# Reshaping a minibinder against the KH-like domain of Der

The starting design is a helical minibinder of 77 residues that lies across the strands and neighbouring loops of its target, the KH-like domain of the GTPase Der from Bacillus thuringiensis.

Starting design: SREAELMREIRRLLRRAERRPGAFVDEIADALVRIRRVSEDGDEARQAFNLLDRFGEQNGAEDVRDEIAMRVMERTR

Target: IRIQTNVLNDVIMDAVAMNPTPTHNGSRLKIFYATQVAVKPPTFVVFVNDPELLHFSYERFLKNRLRESFGFVGTPIHIIARARD

Predicted starting complex, target first:
């Protein structure tokens, strides 16, 4: 299953609006955008201000939102954080 | 502007790739890495990936689209 970049980003930004990104040591995770990089398994890169701010709990939240929006039943979902720079 | 120049380069490369979809994978990935770095809020970078998505869909080249996106990820930290 391949998800178009604009659809993926709408889902992610809606998720962030509902559950704000975490803050750690005075820095807040900012997700600039995401795109899919593989289909087997579905793998998504999120470009962020600081990949270390994408903690496992927020990553799990994003995965759950992707499952709710696109199914991915019975398939692991990978999310990979990368710096904008 | 720097973003406008990079968007023109990406469009040019994608048009050339229509004849040979896999021919310019590295060049397109490099341009996407560069526009990502200069895009203040990510808007231009997002639009560049929308162009890449359309290219893959319109040319039956979704595997090439994924290869390019993977290389962009691999070239970032």
């Amino acid at each position: 299953i391949r998800i178009q970049t604009n659809v993926l980003n709408d889902v992610i930004m809606d998720a962030v609006a509902m559950n704000p990104t975490p803050t750690h040591n005075g820095s807040r995770l900012k997700i600039f955008y995401a795109t899919q990089v593989a289909v087997k398994p579905p793998t998504f890169v999120v470009f962020v201000n600081d990949p270390e701010l994408l903690h496992f709990s927020y990553e799990r939240f994003l995965k759950n939102r992707l499952r709710e929006s696109f199914g991915f039943v019975g398939t692991p979902i990978h999310i990979i954080a990368r710096a904008r720079d | 502007s720097r973003e406008a120049e990079l968007m023109r380069e990406i469009r040019r490369l994608l048009r050339r790739a229509e004849r040979r979809p896999g021919a310019f994978v590295d060049e397109i990935a490099d341009a996407l890495v560069r526009i990502r770095r200069v895009s203040e809020d990510g808007d231009e970078a997002r639009q560049a990936f929308n162009l890449l998505d359309r290219f893959g869909e319109q040319n039956g080249a979704e595997d090439v689209r994924d290869e390019i996106a993977m290389r962009v990820m691999e070239r970032t930290r």

No experiment stands behind the structures or outcomes here; all are computed predictions.

The binder's helix 3 meets target T5, N6 and N9, along with Y33 and T35 on a strand. Helix 4 runs from target R2 across a hydrophobic patch formed by V37, V45 and I80. Helix 2 and the binder's tail reach target F47 and the stretch from R82 to D85.

Each design makes one swap in the running best, which at first is the starting design.

## D53->N

Binder D53, in helix 3, hydrogen-bonds to the backbone and side chain of target T5. Can D53->N be regarded as beneficial for engaging the target?

No, it is predicted to be highly detrimental. The binder can no longer be placed reliably, so its new contacts are unknown. Asparagine has a similar shape but trades a charged oxygen for a hydrogen-bond donor, which suggests that T5 needs the carboxylate's acceptors.

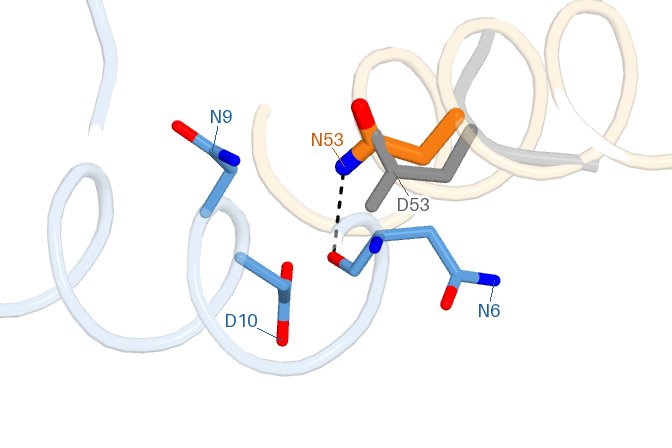
D53->N, with the old binder laid onto the new pose, the old side chain gray, the new one orange and target N6, N9 and D10 blue. The close-ups each come from a single predicted structure, whose polar contacts are dashed; the discussion ignores those that don't recur across predictions.

## E62->G

Binder E62, in helix 4, rests against target R2. Does E62->G help or harm binding?

Neither, really, in the prediction, and the swap is not kept. Glycine hydrogen-bonds to R2 through its backbone, which may make up for the missing side chain.

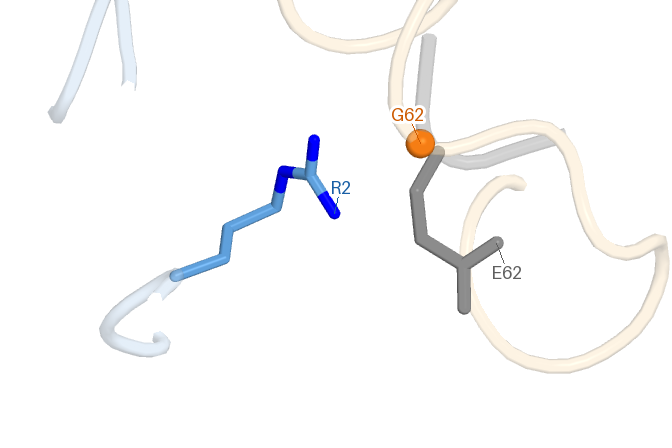
E62->G beside target R2.

## R46->Y

Binder R46, in helix 3, touches target N9. Suppose R46->Y were present: would this become a poorer binder?

No, it is predicted to be a better one, and it becomes the running best. Tyrosine lies against target T5, N6, N9 and Y33, while binder R36 gains a hydrogen bond to Y33. The ring probably fills the space between the target's helix and strand better than a flexible arginine.

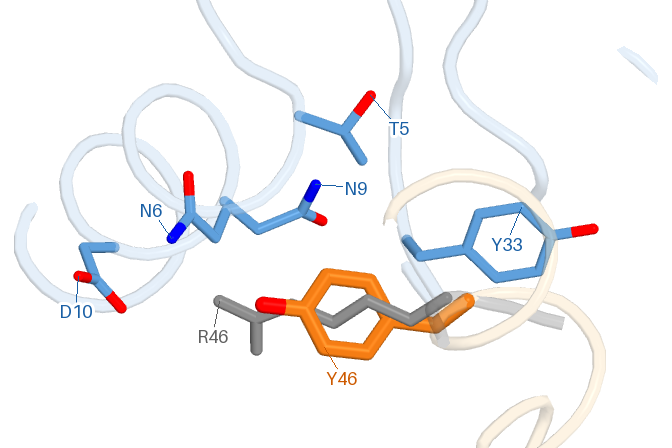
R46->Y among target T5, N6, N9, D10 and Y33.

## F49->V

Binder F49, a turn further along helix 3, contacts target Y33 and T35. Does F49->V count as beneficial?

Yes, predicted binding improves, and the swap is carried forward with Y46. Valine keeps both contacts and adds target T5, although binder Y46 leaves N6 and binder R36 loses its bond to Y33. A compact hydrophobic side chain may fit more easily beside the Y46 ring.

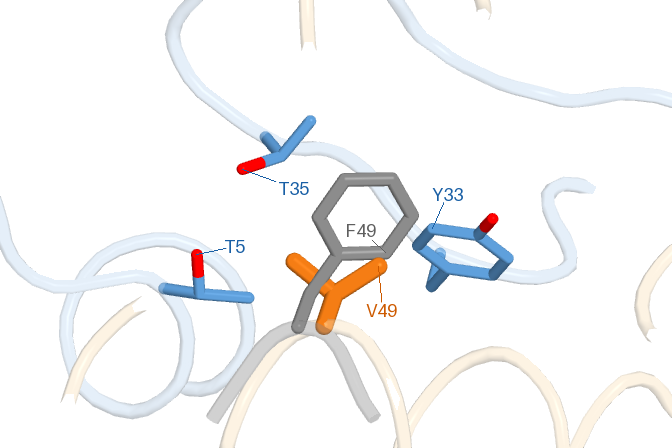
F49->V with target T5, Y33 and T35.

## A45->Q

Binder A45, in helix 3, sits against target Y33. Put plainly, does A45->Q help or harm?

It harms predicted binding, so alanine stays. Glutamine touches Y33 and hydrogen-bonds to it, but binder R36 loses target F47 and its bond to the R84 backbone. The longer side chain may displace its neighbour, at a cost that new contacts with target F32 and D85 do not repay.

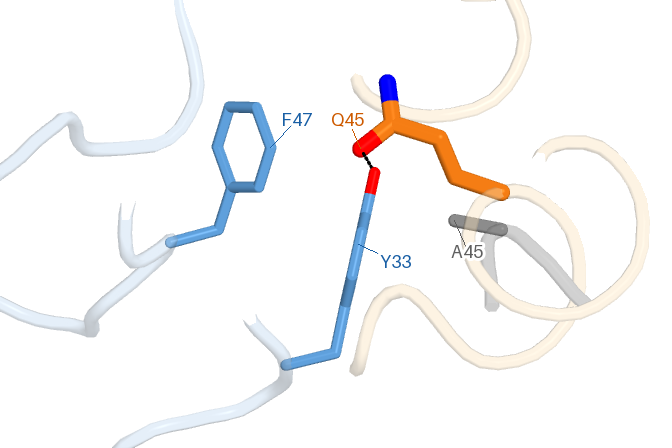
A45->Q near target Y33 and F47.

## R77->Y

R77, the binder's last residue, only grazes target P51, A81, R82, A83 and D85. With R77->Y, would the binder be a poorer one?

Yes, the prediction is poorer. Tyrosine settles against target P51 and R82, while binder T76 stops resting on R82. The ring may simply take over its neighbour's contact, though that alone does not clearly explain the decline.

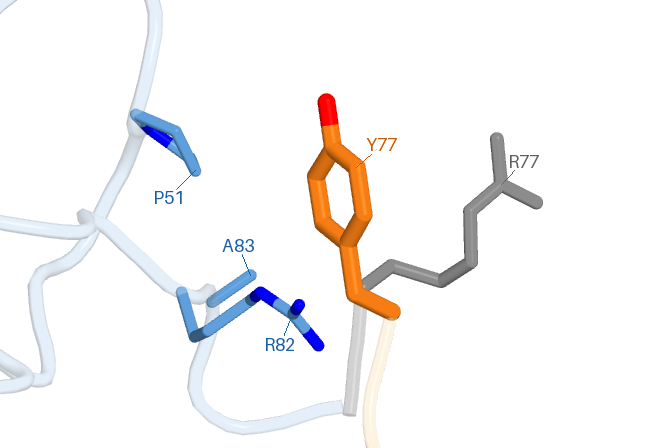
R77->Y with target P51, R82 and A83.

## R77->F

Binder R77 thus remains, skimming target P51 and the end of the target chain. Is R77->F beneficial?

No, it is computed to be slightly detrimental. The new residue makes a backbone-to-backbone hydrogen bond with target A83, but its ring finds no close partner. This edge of the interface may suit a flexible polar residue better than either aromatic.

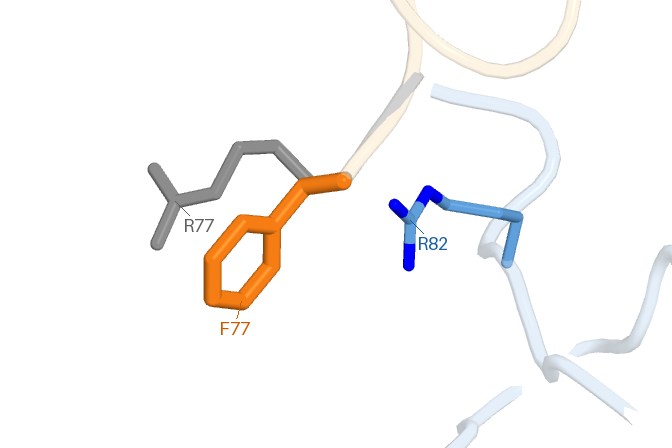
R77->F beside target R82.

## M73->A

Binder M73, in helix 4, lies against target V45, I80 and R82, and its backbone hydrogen-bonds to R82. Is M73->A a help or a harm?

Neither, really: predicted binding is about the same, and methionine stays. Alanine keeps V45 and the backbone bond. Binder D66 gains target V37 and binder R77 gains a backbone bond to D85, perhaps offsetting the lost packing.

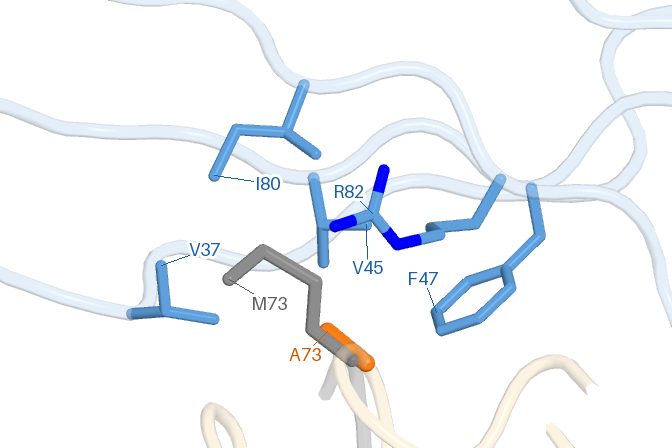
M73->A among target V37, V45, F47, I80 and R82.

## Y46->R

Binder Y46 touches target T5, N9 and Y33. Suppose Y46->R restored the original residue, now alongside binder V49: would binding be poorer?

Yes, it is predicted to be poorer, so tyrosine stays. Arginine reaches N9 and Y33 but misses T5, and V49 loses target T35. The ring's broader coverage seems useful with either phenylalanine or valine at binder position 49.

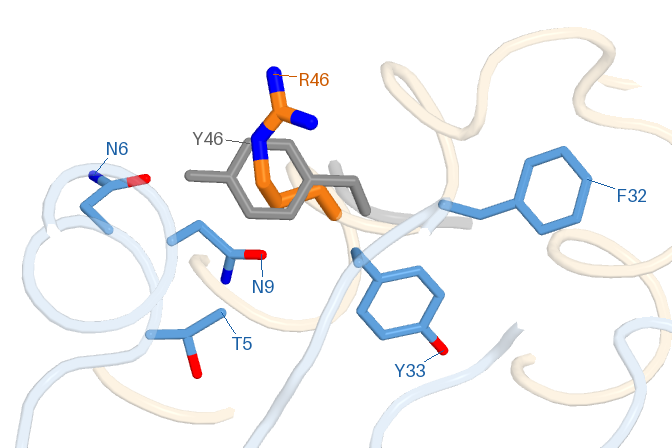
Y46->R with target T5, N6, N9, F32 and Y33.

## R36->V

Binder R36, in helix 2, contacts target Y33, F47 and R84 and hydrogen-bonds to the backbones of A83 and R84. Can R36->V be considered beneficial?

Yes, it benefits modelled binding and joins Y46 and V49 in the running best. Valine retains F47 and R84 without the hydrogen bonds, and neither it nor V49 now touches Y33. A small nonpolar group plausibly suits the F47 ring and avoids placing a positive charge beside target R84.

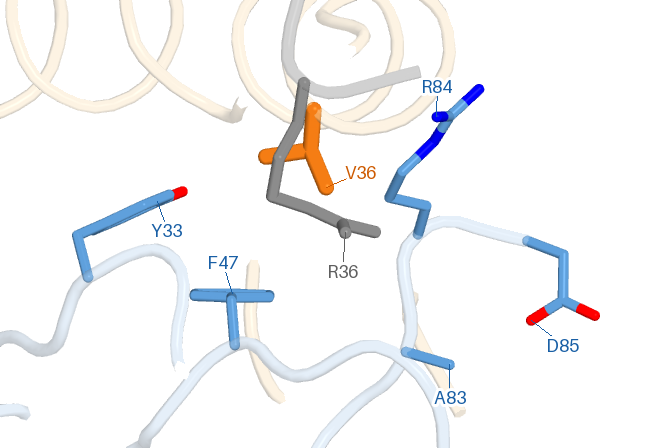
R36->V among target Y33, F47, A83, R84 and D85.

## M73->A alongside V36

In this running best, binder M73 touches target V37 as well as V45, I80 and R82. Does M73->A help or harm here?

It harms predicted binding and is dropped. Alanine again keeps only V45 and the backbone bond to R82. Methionine now covers more of the hydrophobic patch, which may be why a previously neutral swap carries a cost.

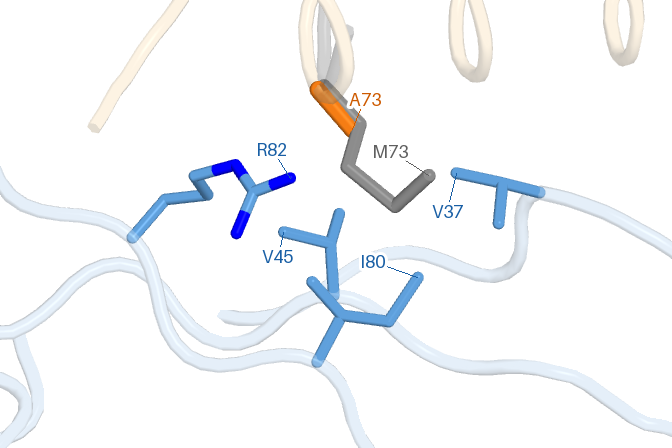
M73->A with target V37, V45, I80 and R82.

## R65->T

Binder R65, in helix 4, hydrogen-bonds to target T5, T35 and the backbone of Q36. Would R65->T leave a poorer binder?

Yes, a far poorer one by prediction, with no dependable placement on the target. Threonine is probably too short to bridge the target's helix and strand as arginine's cluster of hydrogen-bond donors does.

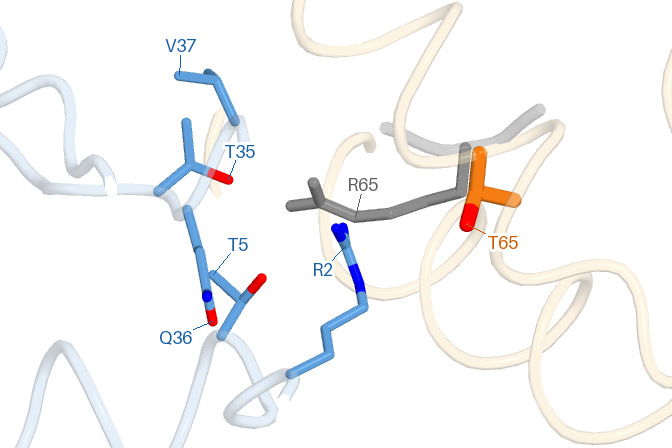
R65->T with target R2, T5, T35, Q36 and V37.

## D66->E

Binder D66, in helix 4, forms a salt bridge with target R2. Does D66->E benefit engagement of the target?

No, it is predicted to be strongly detrimental. Glutamate touches target A38 in place of R2, binder R65 loses its bonds to T5 and T35, and binder M73 leaves V37. The charge is unchanged, so the damage may come from the longer side chain unsettling neighbouring contacts.

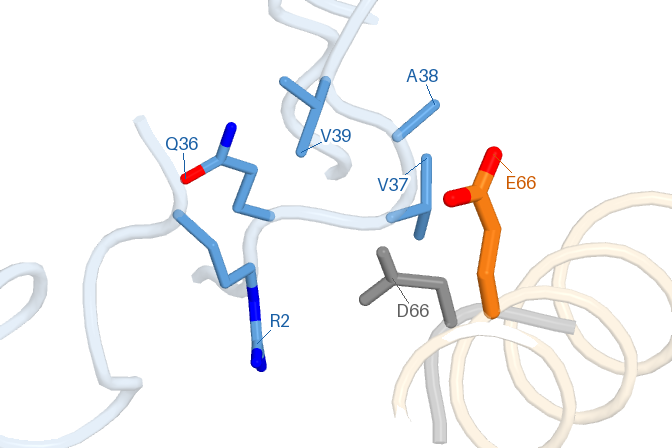
D66->E near target R2, Q36, V37, A38 and V39.

## D66->W

Binder D66 is still paired with target R2. Plainly, does D66->W help or harm?

It harms predicted binding greatly. Tryptophan spreads over target R2, Q36, V37, A38 and V39, but binder A69 and M70 lose V37, and binder R65 loses its bond to T5. The bulky ring appears to win its contacts at the expense of more valuable ones.

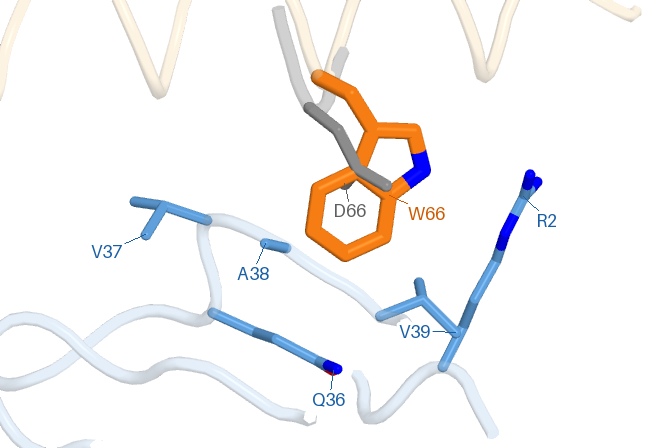
D66->W with target R2, Q36, V37, A38 and V39.

## R65->S

Binder R65 links target T5, T35 and the Q36 backbone. If R65->S were present, would the binder fare worse?

Yes, far worse in the prediction, and its position on the target is uncertain. As with threonine, a short hydroxyl side chain presumably cannot span arginine's hydrogen-bond network.

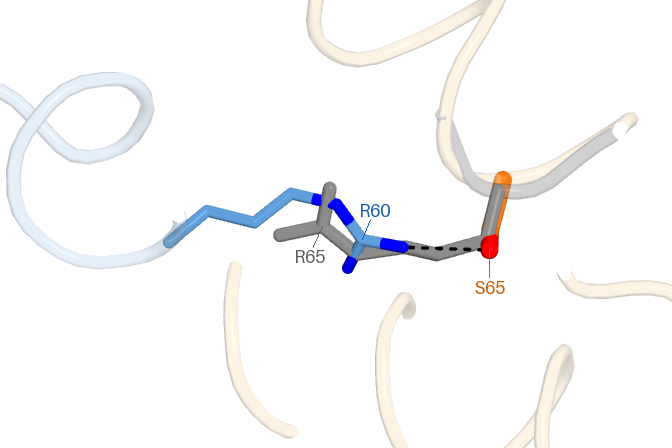
R65->S, with the old binder laid onto the new pose and target R60 drawn.

## E62->G alongside V36, Y46 and V49

Binder E62 still leans on target R2. Can E62->G be called beneficial in this setting?

No, it is predicted to be inconsequential, and glutamate stays. Glycine again bonds to R2 through its backbone, and binder E57 gains a hydrogen bond to target Q4. The side chain appears dispensable in both backgrounds.

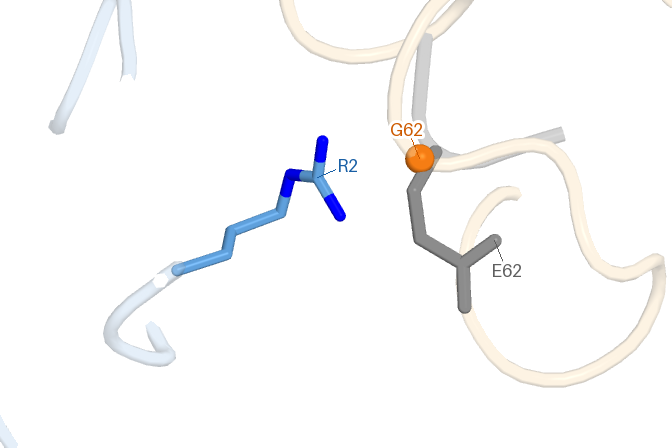
E62->G next to target R2.

## D63->E

Binder D63, in helix 4, makes its own salt bridge with target R2. Does D63->E help binding or harm it?

Neither, really, as computed, so aspartate stays. Glutamate only brushes R2, while binder E57 gains a hydrogen bond to target Q4. The bridge may be expendable because binder D66 still pairs with R2.

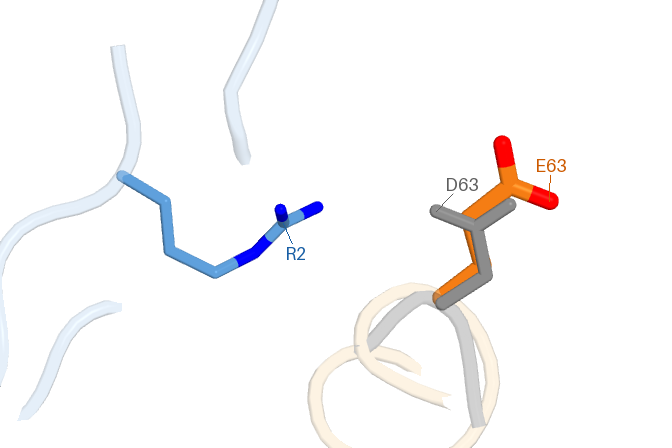
D63->E beside target R2.

## D66->F

Binder D66 holds its salt bridge to target R2. Suppose D66->F were present: would this be a poorer binder?

No, it is predicted to be about as good as before, and the running best is unchanged. Phenylalanine covers target R2, Q36, V37, A38 and V39, and binder E62 takes up a salt bridge with R2. Unlike glutamate and tryptophan, it leaves the bonds of binder R65 intact, which may be why it is tolerated.

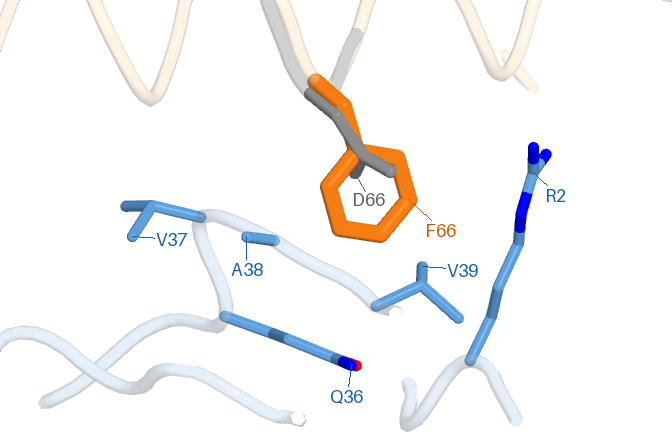
D66->F with target R2, Q36, V37, A38 and V39.

## R36->V/R46->Y/F49->V

The best design overall carries R36->V/R46->Y/F49->V. It is predicted to bind far better than the starting design, and its interface is modelled with confidence.

Final design: SREAELMREIRRLLRRAERRPGAFVDEIADALVRIVRVSEDGDEAYQAVNLLDRFGEQNGAEDVRDEIAMRVMERTR

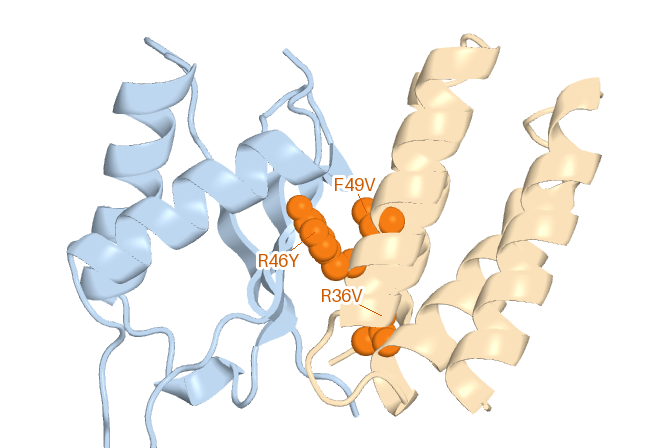
The whole final complex, with the target pale blue, the binder pale orange and the side chains of R36->V/R46->Y/F49->V as orange spheres.

## What this target wants from a binder

The predictions favor a polar anchor around target T5: aspartate at binder position 53, and arginine at 65 reaching on to target T35 and Q36. Around that anchor they favor close packing, with tyrosine at 46 against target T5, N9 and Y33, valine at 49 against T5 and T35, and valine at 36 against F47 and R84. Position 45 does better with a small alanine than with glutamine. Position 73 favors a long hydrophobic methionine over target V37, V45 and I80, at least once binder V36 is present.

The acidic residues facing target R2 are more negotiable, since glycine at 62, glutamate at 63 and phenylalanine at 66 each leave predicted binding about level. The predictions argue against neutralizing binder D53, shortening R65, ending the chain with an aromatic residue, or putting anything at 66 that disturbs R65. An added contact seems worth little when it dislodges a neighbour that carries the interface.